Side-chain swaps in a minibinder against a Flavobacterium NlpC/P60 protein

The surface covered on this target, an NlpC/P60 family protein from Flavobacterium, was made largely of loops, which presented tyrosines, serines, threonines and several charged side chains. A helical minibinder of 63 residues lay across it. All structures and binding outcomes described here came from computation, and none was measured.

Target sequence: MKNLVVLLFLTLLFTACKSTSPVVSSKKEKVSHSENRKTERIAEQLIDVATKNVGIKYKYGGTTKTGFDCSGLMYAVFNSENITIPRSSLEQSKLGTVINQKKEKVRKGDLIFFKTDNSKKINHVGIIIEVNDDDIIFIHSSTSKGVIISSTKQSYYKNTFAQINRIL

Starting binder: SDERFQDMLAFVKGEFRADLKDGYSLEERQAEFLNIAEDMKPDLTPAQYEEFLAAIREVAAEQ

Predicted complex (target, then binder):
């Protein structure tokens, strides 16, 4: 009982002194950092795999180096890390958590989804490799250009953007 | 499935329209998309191949 009261007073003192979080907060932060490092490592592995496929042609139904469609690239990239995801971009968009950018930062390894040609549903997907203040850089399989790196600064992707999901 | 094929066609039309908005040549881009359709032909049903060609013509006719 005295130790609990002392911890509460120490927390208030840290707040009053503009001191950083108490030891309890540091422990929670350390556990969060450990989990974040693990998911960051998996994300870097996924990005490495995706990057090695840049320049490969688009192929309808493709999931191998002979060619990829958009969701087929994601399917193959995740499968290379023993993670099974649905085959279609629409079903992939239902995985994990949709990121609210007003509350949480987008990060490497998140999936970015699009609704192209005035579609009412998601029909295109990529994997995020870099996040800047005003754009997102991603790898995807484009029908005309194959596996390429693109940016949300491009008006086409800015105007067709639908959502971002965290799978990891 | 037919839904995944329709998603691909929607993206094709979007890419073609975007290239034309960016000032690329209609003739050159149409030829490129026709070559892409030909390369995909072994992976498509005959009906899907014809739908692909129709999608390319649809965008070209909008000009």
């Amino acid at each position: 009982m005295k130790n609990l009261v002392v911890l509460l007073f120490l927390t208030l003192l840290f707040t009053a002194c503009k001191s950083t979080s108490p030891v309890v907060s540091s422990k929670k932060e350390k556990v969060s950092h450990s989990e974040n490092r693990k998911t960051e490592r998996i994300a870097e592995q996924l990005i490495d795999v995706a990057t090695k496929n840049v320049g490969i042609k688009y192929k309808y139904g493709g999931t191998t180096k002979t060619g990829f469609d958009c969701s087929g690239l994601m399917y193959a990239v995740f499968n290379s890390e023993n993670i099974t995801i649905p085959r279609s971009s629409l079903e992939q968009s239902k995985l994990g958590t949709v990121i609210n950018q007003k509350k949480e930062k987008v990060r490497k390894g998140d999936l970015i989804f699009f609704k192209t040609d005035n579609s009412k549903k998601i029909n295109h997907v990529g994997i995020i490799i870099e996040v800047n203040d005003d754009d997102i850089i991603f790898i995807h399989s484009s029908t005309s250009k194959g596996v390429i790196i693109s940016s949300t600064k491009q008006s086409y992707y800015k105007n067709t953007f639908a959502q971002i999901n965290r799978i990891l | 499935s037919d839904e995944r094929f329709q998603d691909m066609l929607a993206f094709v039309k979007g890419e073609f329209r975007a290239d034309l908005k960016d000032g690329y040549s209609l003739e050159e881009r149409q030829a490129e998309f026709l070559n892409i359709a030909e390369d995909m032909k072994p992976d498509l049903t005959p009906a899907q191949y014809e739908e692909f060609l129709a999608a390319i013509r649809e965008v070209a006719a909008e000009q």

The binder's first helix made most of the contacts, running from target Tyr60 past Thr116 and the Ser142 to Ser144 stretch to Tyr156. Its second helix touched target Tyr58, Lys59 and Ser144. Each variant was built on and compared with the reference, the best design up to that point. Swaps always refer to binder positions.

1. The model said F5L+F11Y strengthened the interface, and this variant became the reference. In the first helix, Leu5 packed against target Tyr60 and kept its backbone hydrogen bond there, as Phe5 had. Tyr11 retained most of the phenylalanine's packing, hydrogen-bonded to target Tyr157 and added backbone hydrogen bonds to target Thr116 and Tyr156. These polar contacts may have helped, although the two swaps were not tested separately.

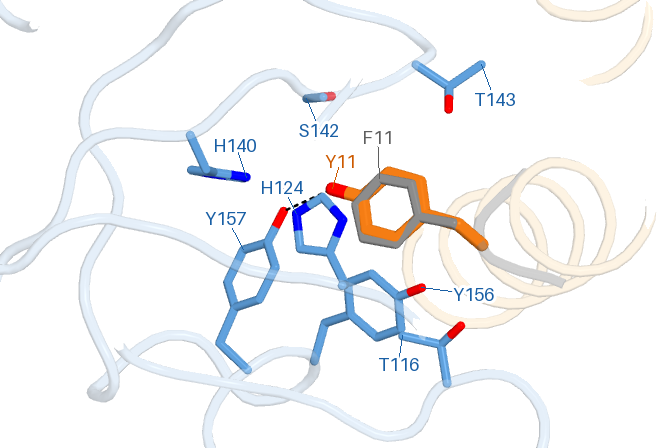
F11Y, with the old side chain in gray, the new one in orange, and target residues including Thr116, His124, Tyr156 and Tyr157 in blue. Each close-up shows one of several predicted models, with close polar atoms joined by dashes; the text follows the consensus of the predictions, so the two can differ.

2. With M8L+K13H introduced, binding was predicted to weaken greatly. In the reference, binder Met8 lay against target Tyr58 and Tyr60, and binder Lys13 formed a salt bridge with target Asp117. The variant could not be placed reliably, so its contacts were unknown. Branched leucine may have fitted the tyrosines less well, and mostly neutral histidine is a poor substitute for lysine's charge.

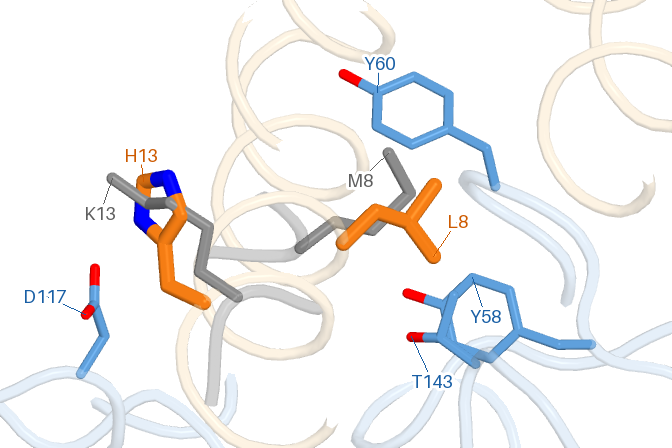
M8L+K13H laid onto the earlier design's pose, with target Tyr58, Tyr60, Asp117 and Thr143.

3. A10T+E15Q was computed to be strongly unfavorable. Binder Ala10 had only grazed target Thr116, Asp117 and Asn123, whereas binder Glu15 had hydrogen-bonded to target Ser142 and Ser144, including the latter's backbone. No dependable complex emerged. A cluster of hydroxyls and backbone amides suits a carboxylate, so neutralizing it was a plausible cost, as was added bulk at position 10.

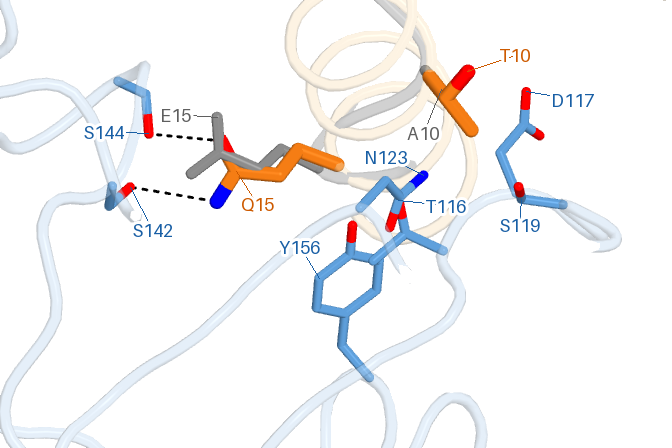
A10T+E15Q, with target Thr116, Asp117, Asn123, Ser142 and Ser144.

4. The L5V+V12A variant engaged the target less strongly than the reference in the prediction. Both side chains shrank but kept their partners, Val5 on target Tyr60 and Ala12 on target Thr143. Elsewhere, binder Arg4 lost target Gly61, while binder Tyr11 gained packing against target Tyr157. Thinner hydrophobic coverage may have accounted for the decline.

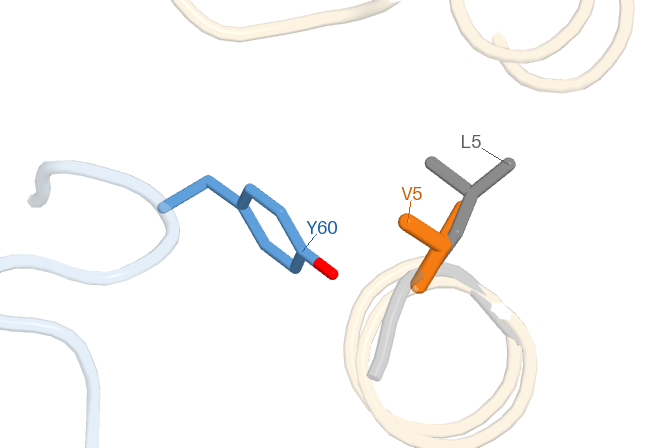
L5V beside target Tyr60.

5. Y11H+E15Q was expected to bind far more weakly than the reference. His11 still touched target His124 and Thr143 but gave up the tyrosine's packing against Thr116, Ser142 and Tyr156 and its hydrogen bond to Tyr157. Gln15 kept a hydrogen bond to target Ser144 but lost those to Ser142 and the Ser144 backbone. Either set of losses could have mattered.

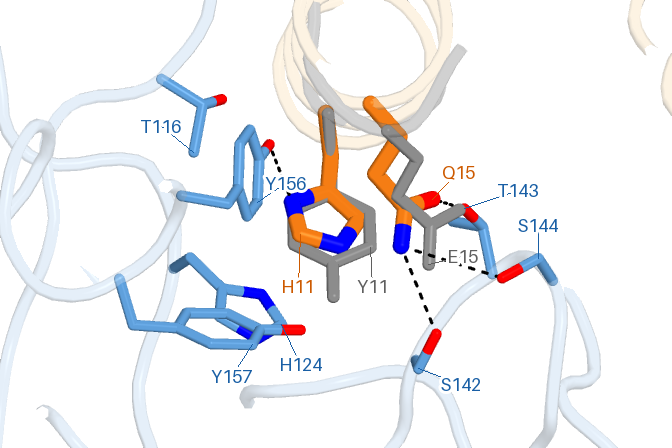
Y11H+E15Q, with target His124, Ser142, Thr143, Ser144 and Tyr156.

6. According to the model, E3D+M40A weakened the interface severely. Asp3 preserved the glutamate's salt bridge to target Lys121, though not its packing. In the second helix, Ala40 still touched target Tyr60 but no longer reached Tyr58. Binder Ser1, Arg4 and Asp43 also lost contacts along that target loop, suggesting that a long side chain at position 40 helped seat this end of the binder.

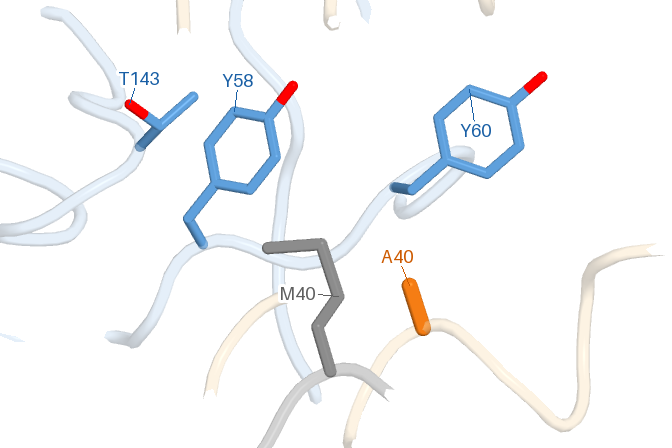
M40A, with target Tyr58, Tyr60 and Thr143.

7. When E15F+D43N was introduced, predicted binding fell sharply. The model found no trustworthy arrangement, leaving only the old contacts to reason from. A phenyl ring could not reproduce the hydrogen bonds of binder Glu15 to the target serines, and neutral Asn43 could not replace the aspartate's salt bridge to target Lys59.

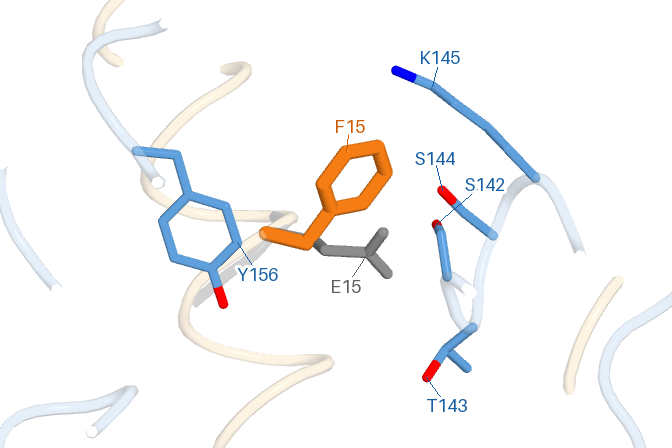
E15F laid onto the earlier design's pose, with target Ser142, Thr143, Ser144, Lys145 and Tyr156.

8. A10G+M40Q was computed to be favorable, and both swaps were carried forward. Met40 had simply packed against target Tyr58 and Tyr60. Gln40 still lay against Tyr58 and now hydrogen-bonded to the backbone of both. Loops often leave backbone groups available, and an amide with about methionine's reach probably took advantage of them. Gly10, like the alanine, scarcely met the target, but its share of the gain could not be separated.

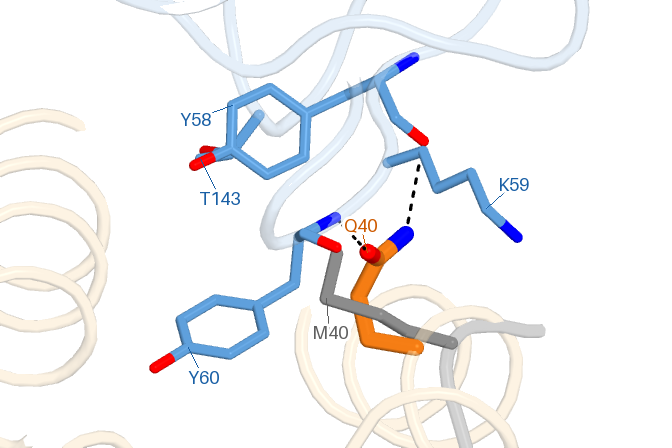
M40Q, with target Tyr58, Lys59, Tyr60 and Thr143.

9. As modelled, the L5F+M8F variant engaged the target much less strongly than the reference did. Phe5 kept the contacts with target Tyr60, and Phe8 touched target Tyr58 and Tyr60 as methionine had. However, binder Ser1 lost its backbone hydrogen bond to Tyr60, and binder Arg4 came away from target Tyr60 and Gly61. Two rigid rings may have crowded the start of the helix off this loop.

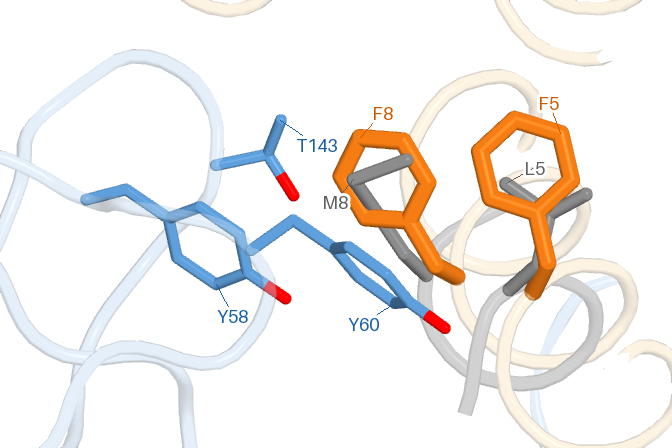
L5F+M8F, with target Tyr58, Tyr60 and Thr143.

10. The expectation for G10R+E15R was far weaker binding, and no reliable complex was obtained. Arg15 put a long cation, a hydrogen-bond donor, where glutamate had accepted bonds from target Ser142, Thr143 and Ser144. Arg10 added considerable bulk where glycine had skimmed target Thr116, Asp117 and Asn123. Either could have disrupted the fit.

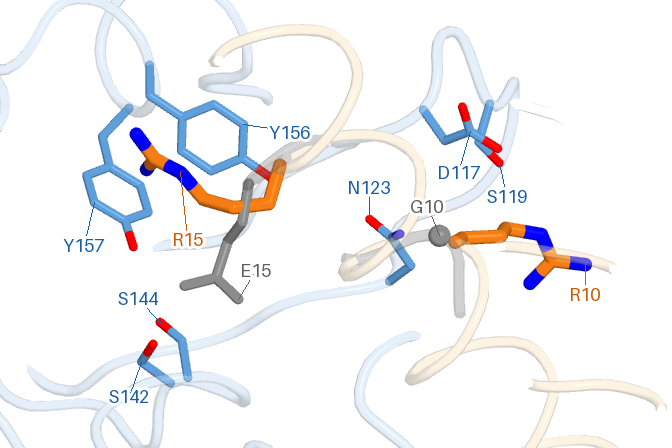
G10R+E15R, with target Asp117, Asn123, Ser142, Ser144 and Tyr156.

11. The model said D7Q+E15L weakened the interface greatly. Gln7 stayed against target Asn123 and hydrogen-bonded to Ser89, but lost the aspartate's salt bridge to Lys121. Leu15 kept the contacts with target Tyr156 while losing all the hydrogen bonds to Ser142, Thr143 and Ser144. Hydrophobic packing apparently could not pay for leaving those polar groups without their partner.

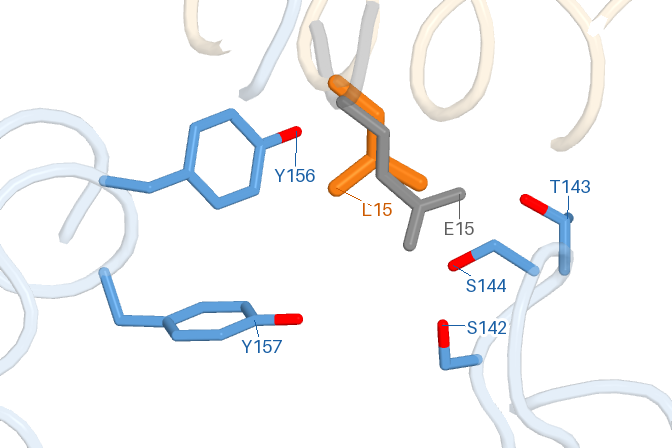
E15L, with target Ser142, Thr143, Ser144 and Tyr156.

12. With A18I+Q48L in the binder, binding was predicted to drop steeply. Ala18 had rested against target Tyr156, while Gln48, in the third helix, had only brushed target Tyr60. The variant's placement was too uncertain to give contacts. Bulky isoleucine may have been too large for a spot that accommodated a methyl group.

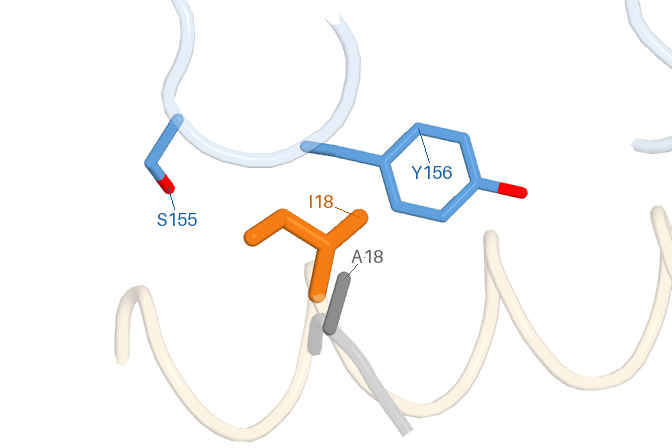
A18I beside target Ser155 and Tyr156.

13. Y11V+I36V came out favorable in the prediction and became the reference. Val11 gave up the tyrosine's contacts with target Ser142, Tyr156 and Tyr157, kept His124, Thr143 and the backbone hydrogen bond to Thr116, and picked up Asn123. In the second helix, Val36 touched target Thr143 as well as the isoleucine's partner, Ser144. Binder Glu15 gained a hydrogen bond to the Thr143 backbone, and binder Lys13 regained packing against target Asp117. The smaller side chains perhaps let both helices settle closer.

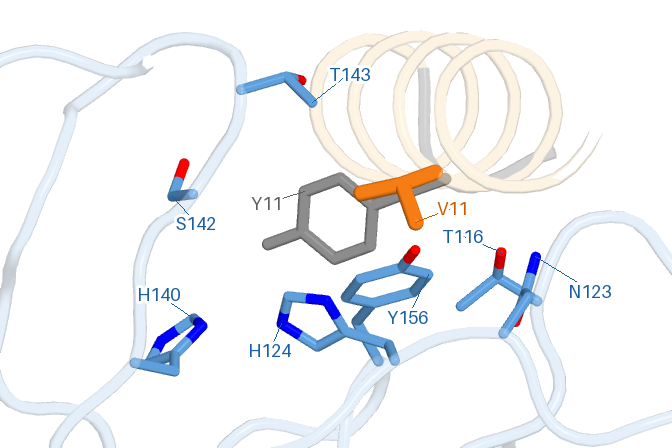
Y11V, with target Thr116, Asn123, His124, Thr143 and Tyr156.

14. In the model, the M8L+Q40L variant held the target far less strongly than the reference did. Leu8 touched the same target tyrosines as methionine. Leu40 packed against target Tyr58 and Lys59 but could not make glutamine's hydrogen bonds to the loop backbone. That was the clearest loss, although M8L had now appeared in two poor variants and may have contributed.

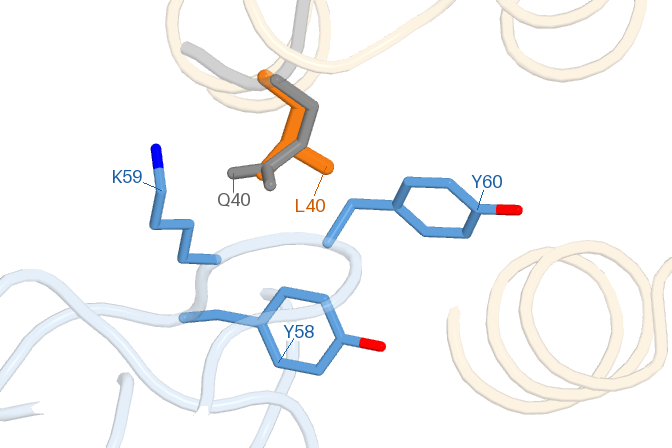
Q40L, with target Tyr58, Lys59 and Tyr60.

15. K13R+G14I was expected to bind much more weakly than the reference. Despite keeping the charge, Arg13 made no stable contact in place of lysine's salt bridge to target Asp117. Ile14 pressed against target Thr116 and Tyr156, where glycine had made little contact. Binder Val11 lost its backbone hydrogen bond to Thr116 and binder Arg17 its salt bridge to Asp117, as though the added bulk had wedged the helix away.

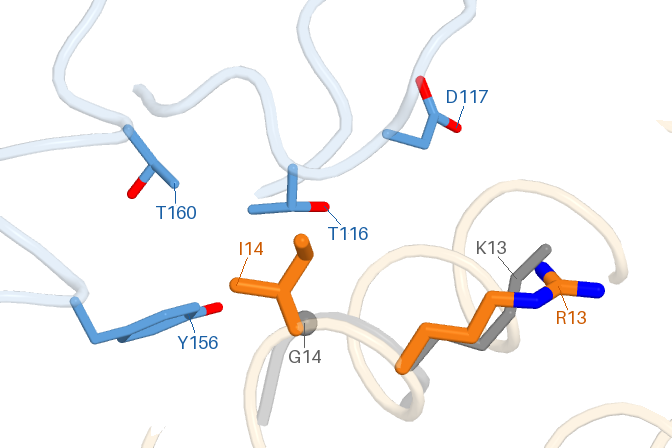
K13R+G14I, with target Thr116, Asp117, Tyr156 and Thr160.

16. The model indicated that L5K+V36R weakened the interface by a wide margin. Lys5 kept leucine's contacts with target Tyr60, while Arg36 held target Ser144 but lost Thr143. Binder Glu3 and Asp7 gained hydrogen bonds to target serines, but Glu3 also approached the like charge of target Glu91. Partly burying charges at two hydrophobic positions was a likely cost.

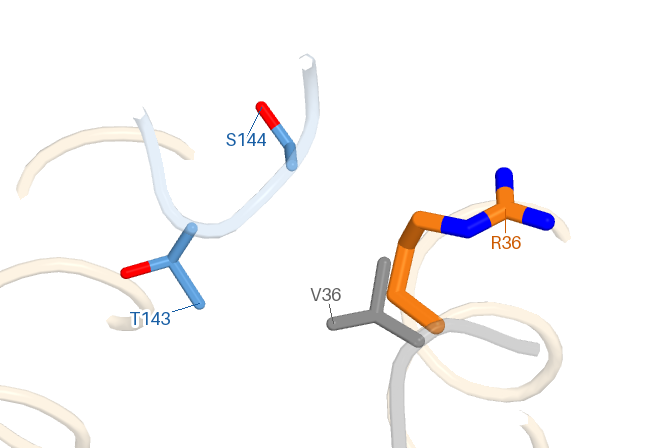
V36R beside target Thr143 and Ser144.

17. Once K13N+D43E was introduced, computed binding weakened greatly. Asn13 still packed against target Asp117, with a neutral hydrogen bond replacing the salt bridge. The longer Glu43 touched target Lys59 but lost aspartate's salt bridge to it and its contact with Tyr60. Losing ion pairs on both sides of the interface plausibly outweighed the contacts gained near the binder's N-terminus.

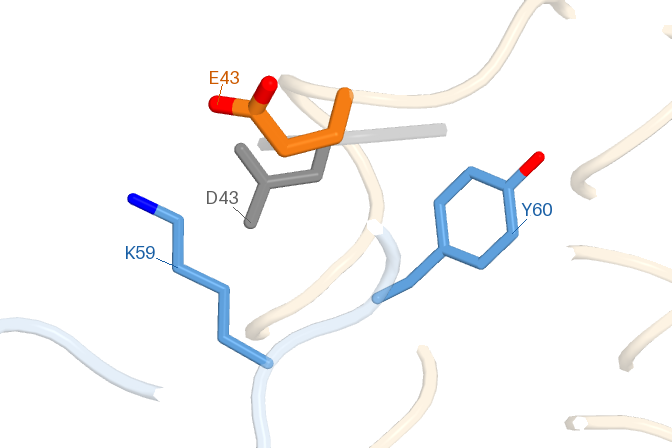
D43E beside target Lys59 and Tyr60.

18. S1Y+K13G was predicted to be highly unfavorable. At the N-terminus, Tyr1 found no lasting partner, whereas the serine's backbone had hydrogen-bonded to target Tyr60. Gly13 lost lysine's packing and salt bridge with target Asp117. New hydrogen bonds from binder Asp2 and Glu3 to target Tyr60 and Ser88, respectively, apparently did not compensate.

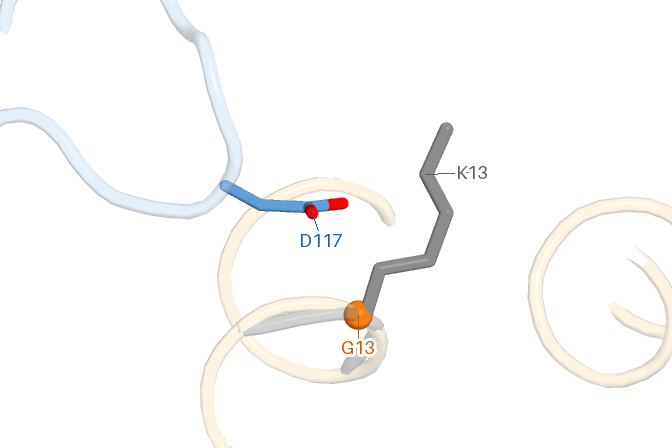
K13G beside target Asp117.

19. The G10N+K13Y variant was modelled as engaging the target far less strongly than the reference, with no credible bound arrangement. In the reference, the backbone of binder Gly10 hydrogen-bonded to target Thr116, a close approach that a side chain might have obstructed. Tyr13 also removed the positive charge that had paired with target Asp117.

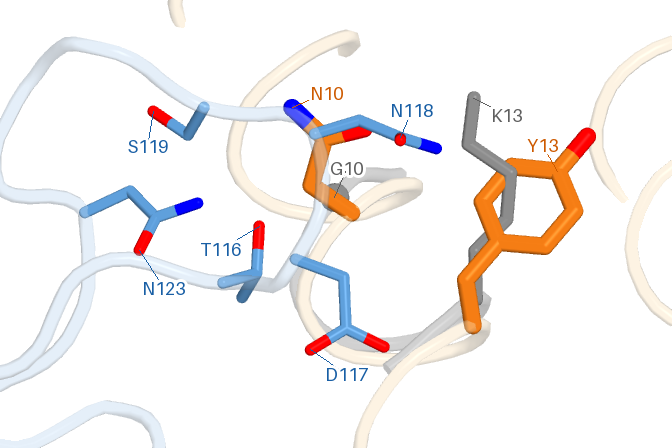
G10N+K13Y, with target Thr116, Asp117, Asn118, Ser119 and Asn123.

The best design overall was variant 13, which carried F5L+A10G+F11V+I36V+M40Q relative to the start. It was predicted to bind far better than the starting binder, and its interface was modelled with confidence.

Final binder: SDERLQDMLGVVKGEFRADLKDGYSLEERQAEFLNVAEDQKPDLTPAQYEEFLAAIREVAAEQ

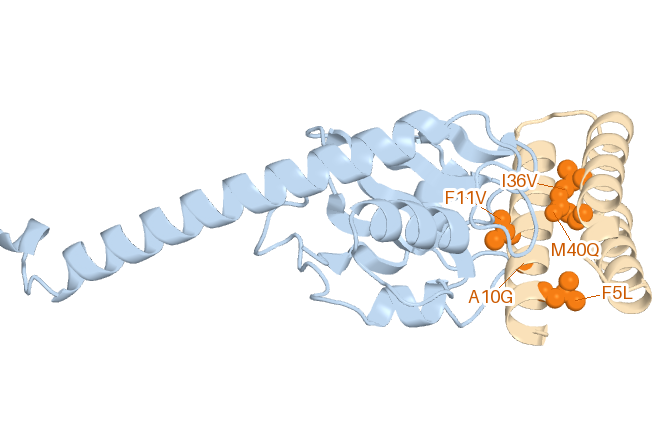
The whole final complex, with the target in pale blue, the binder in pale orange and the side chains that differ from the start as orange spheres.

Because swaps always came in pairs, preferences at single positions remained inferences. The predictions most consistently favored keeping binder Glu15, whose carboxylate accepted hydrogen bonds from target Ser142 to Ser144, and binder Lys13, which paired with target Asp117. Every variant that replaced either fared far worse. Along the target's Tyr58 to Tyr60 loop, they favored a binder with leucine at position 5, flexible methionine at 8, glutamine at 40 to bond with the backbone, and aspartate at 43 to pair with target Lys59.

Where the first helix ran close to the target, the predictions favored small residues: glycine at binder positions 10 and 14, and alanine at 18. Compact valines at 11, 12 and 36 suited the surface around target Thr143, and position 11 did not need an aromatic ring. The changes they disfavored were added bulk at the close approaches, charges at positions 5 and 36, leucine or phenylalanine at 8, alanine or leucine at 40, and even conservative swaps that broke the Glu15 hydrogen bonds or the salt bridges to target Asp117 and Lys59.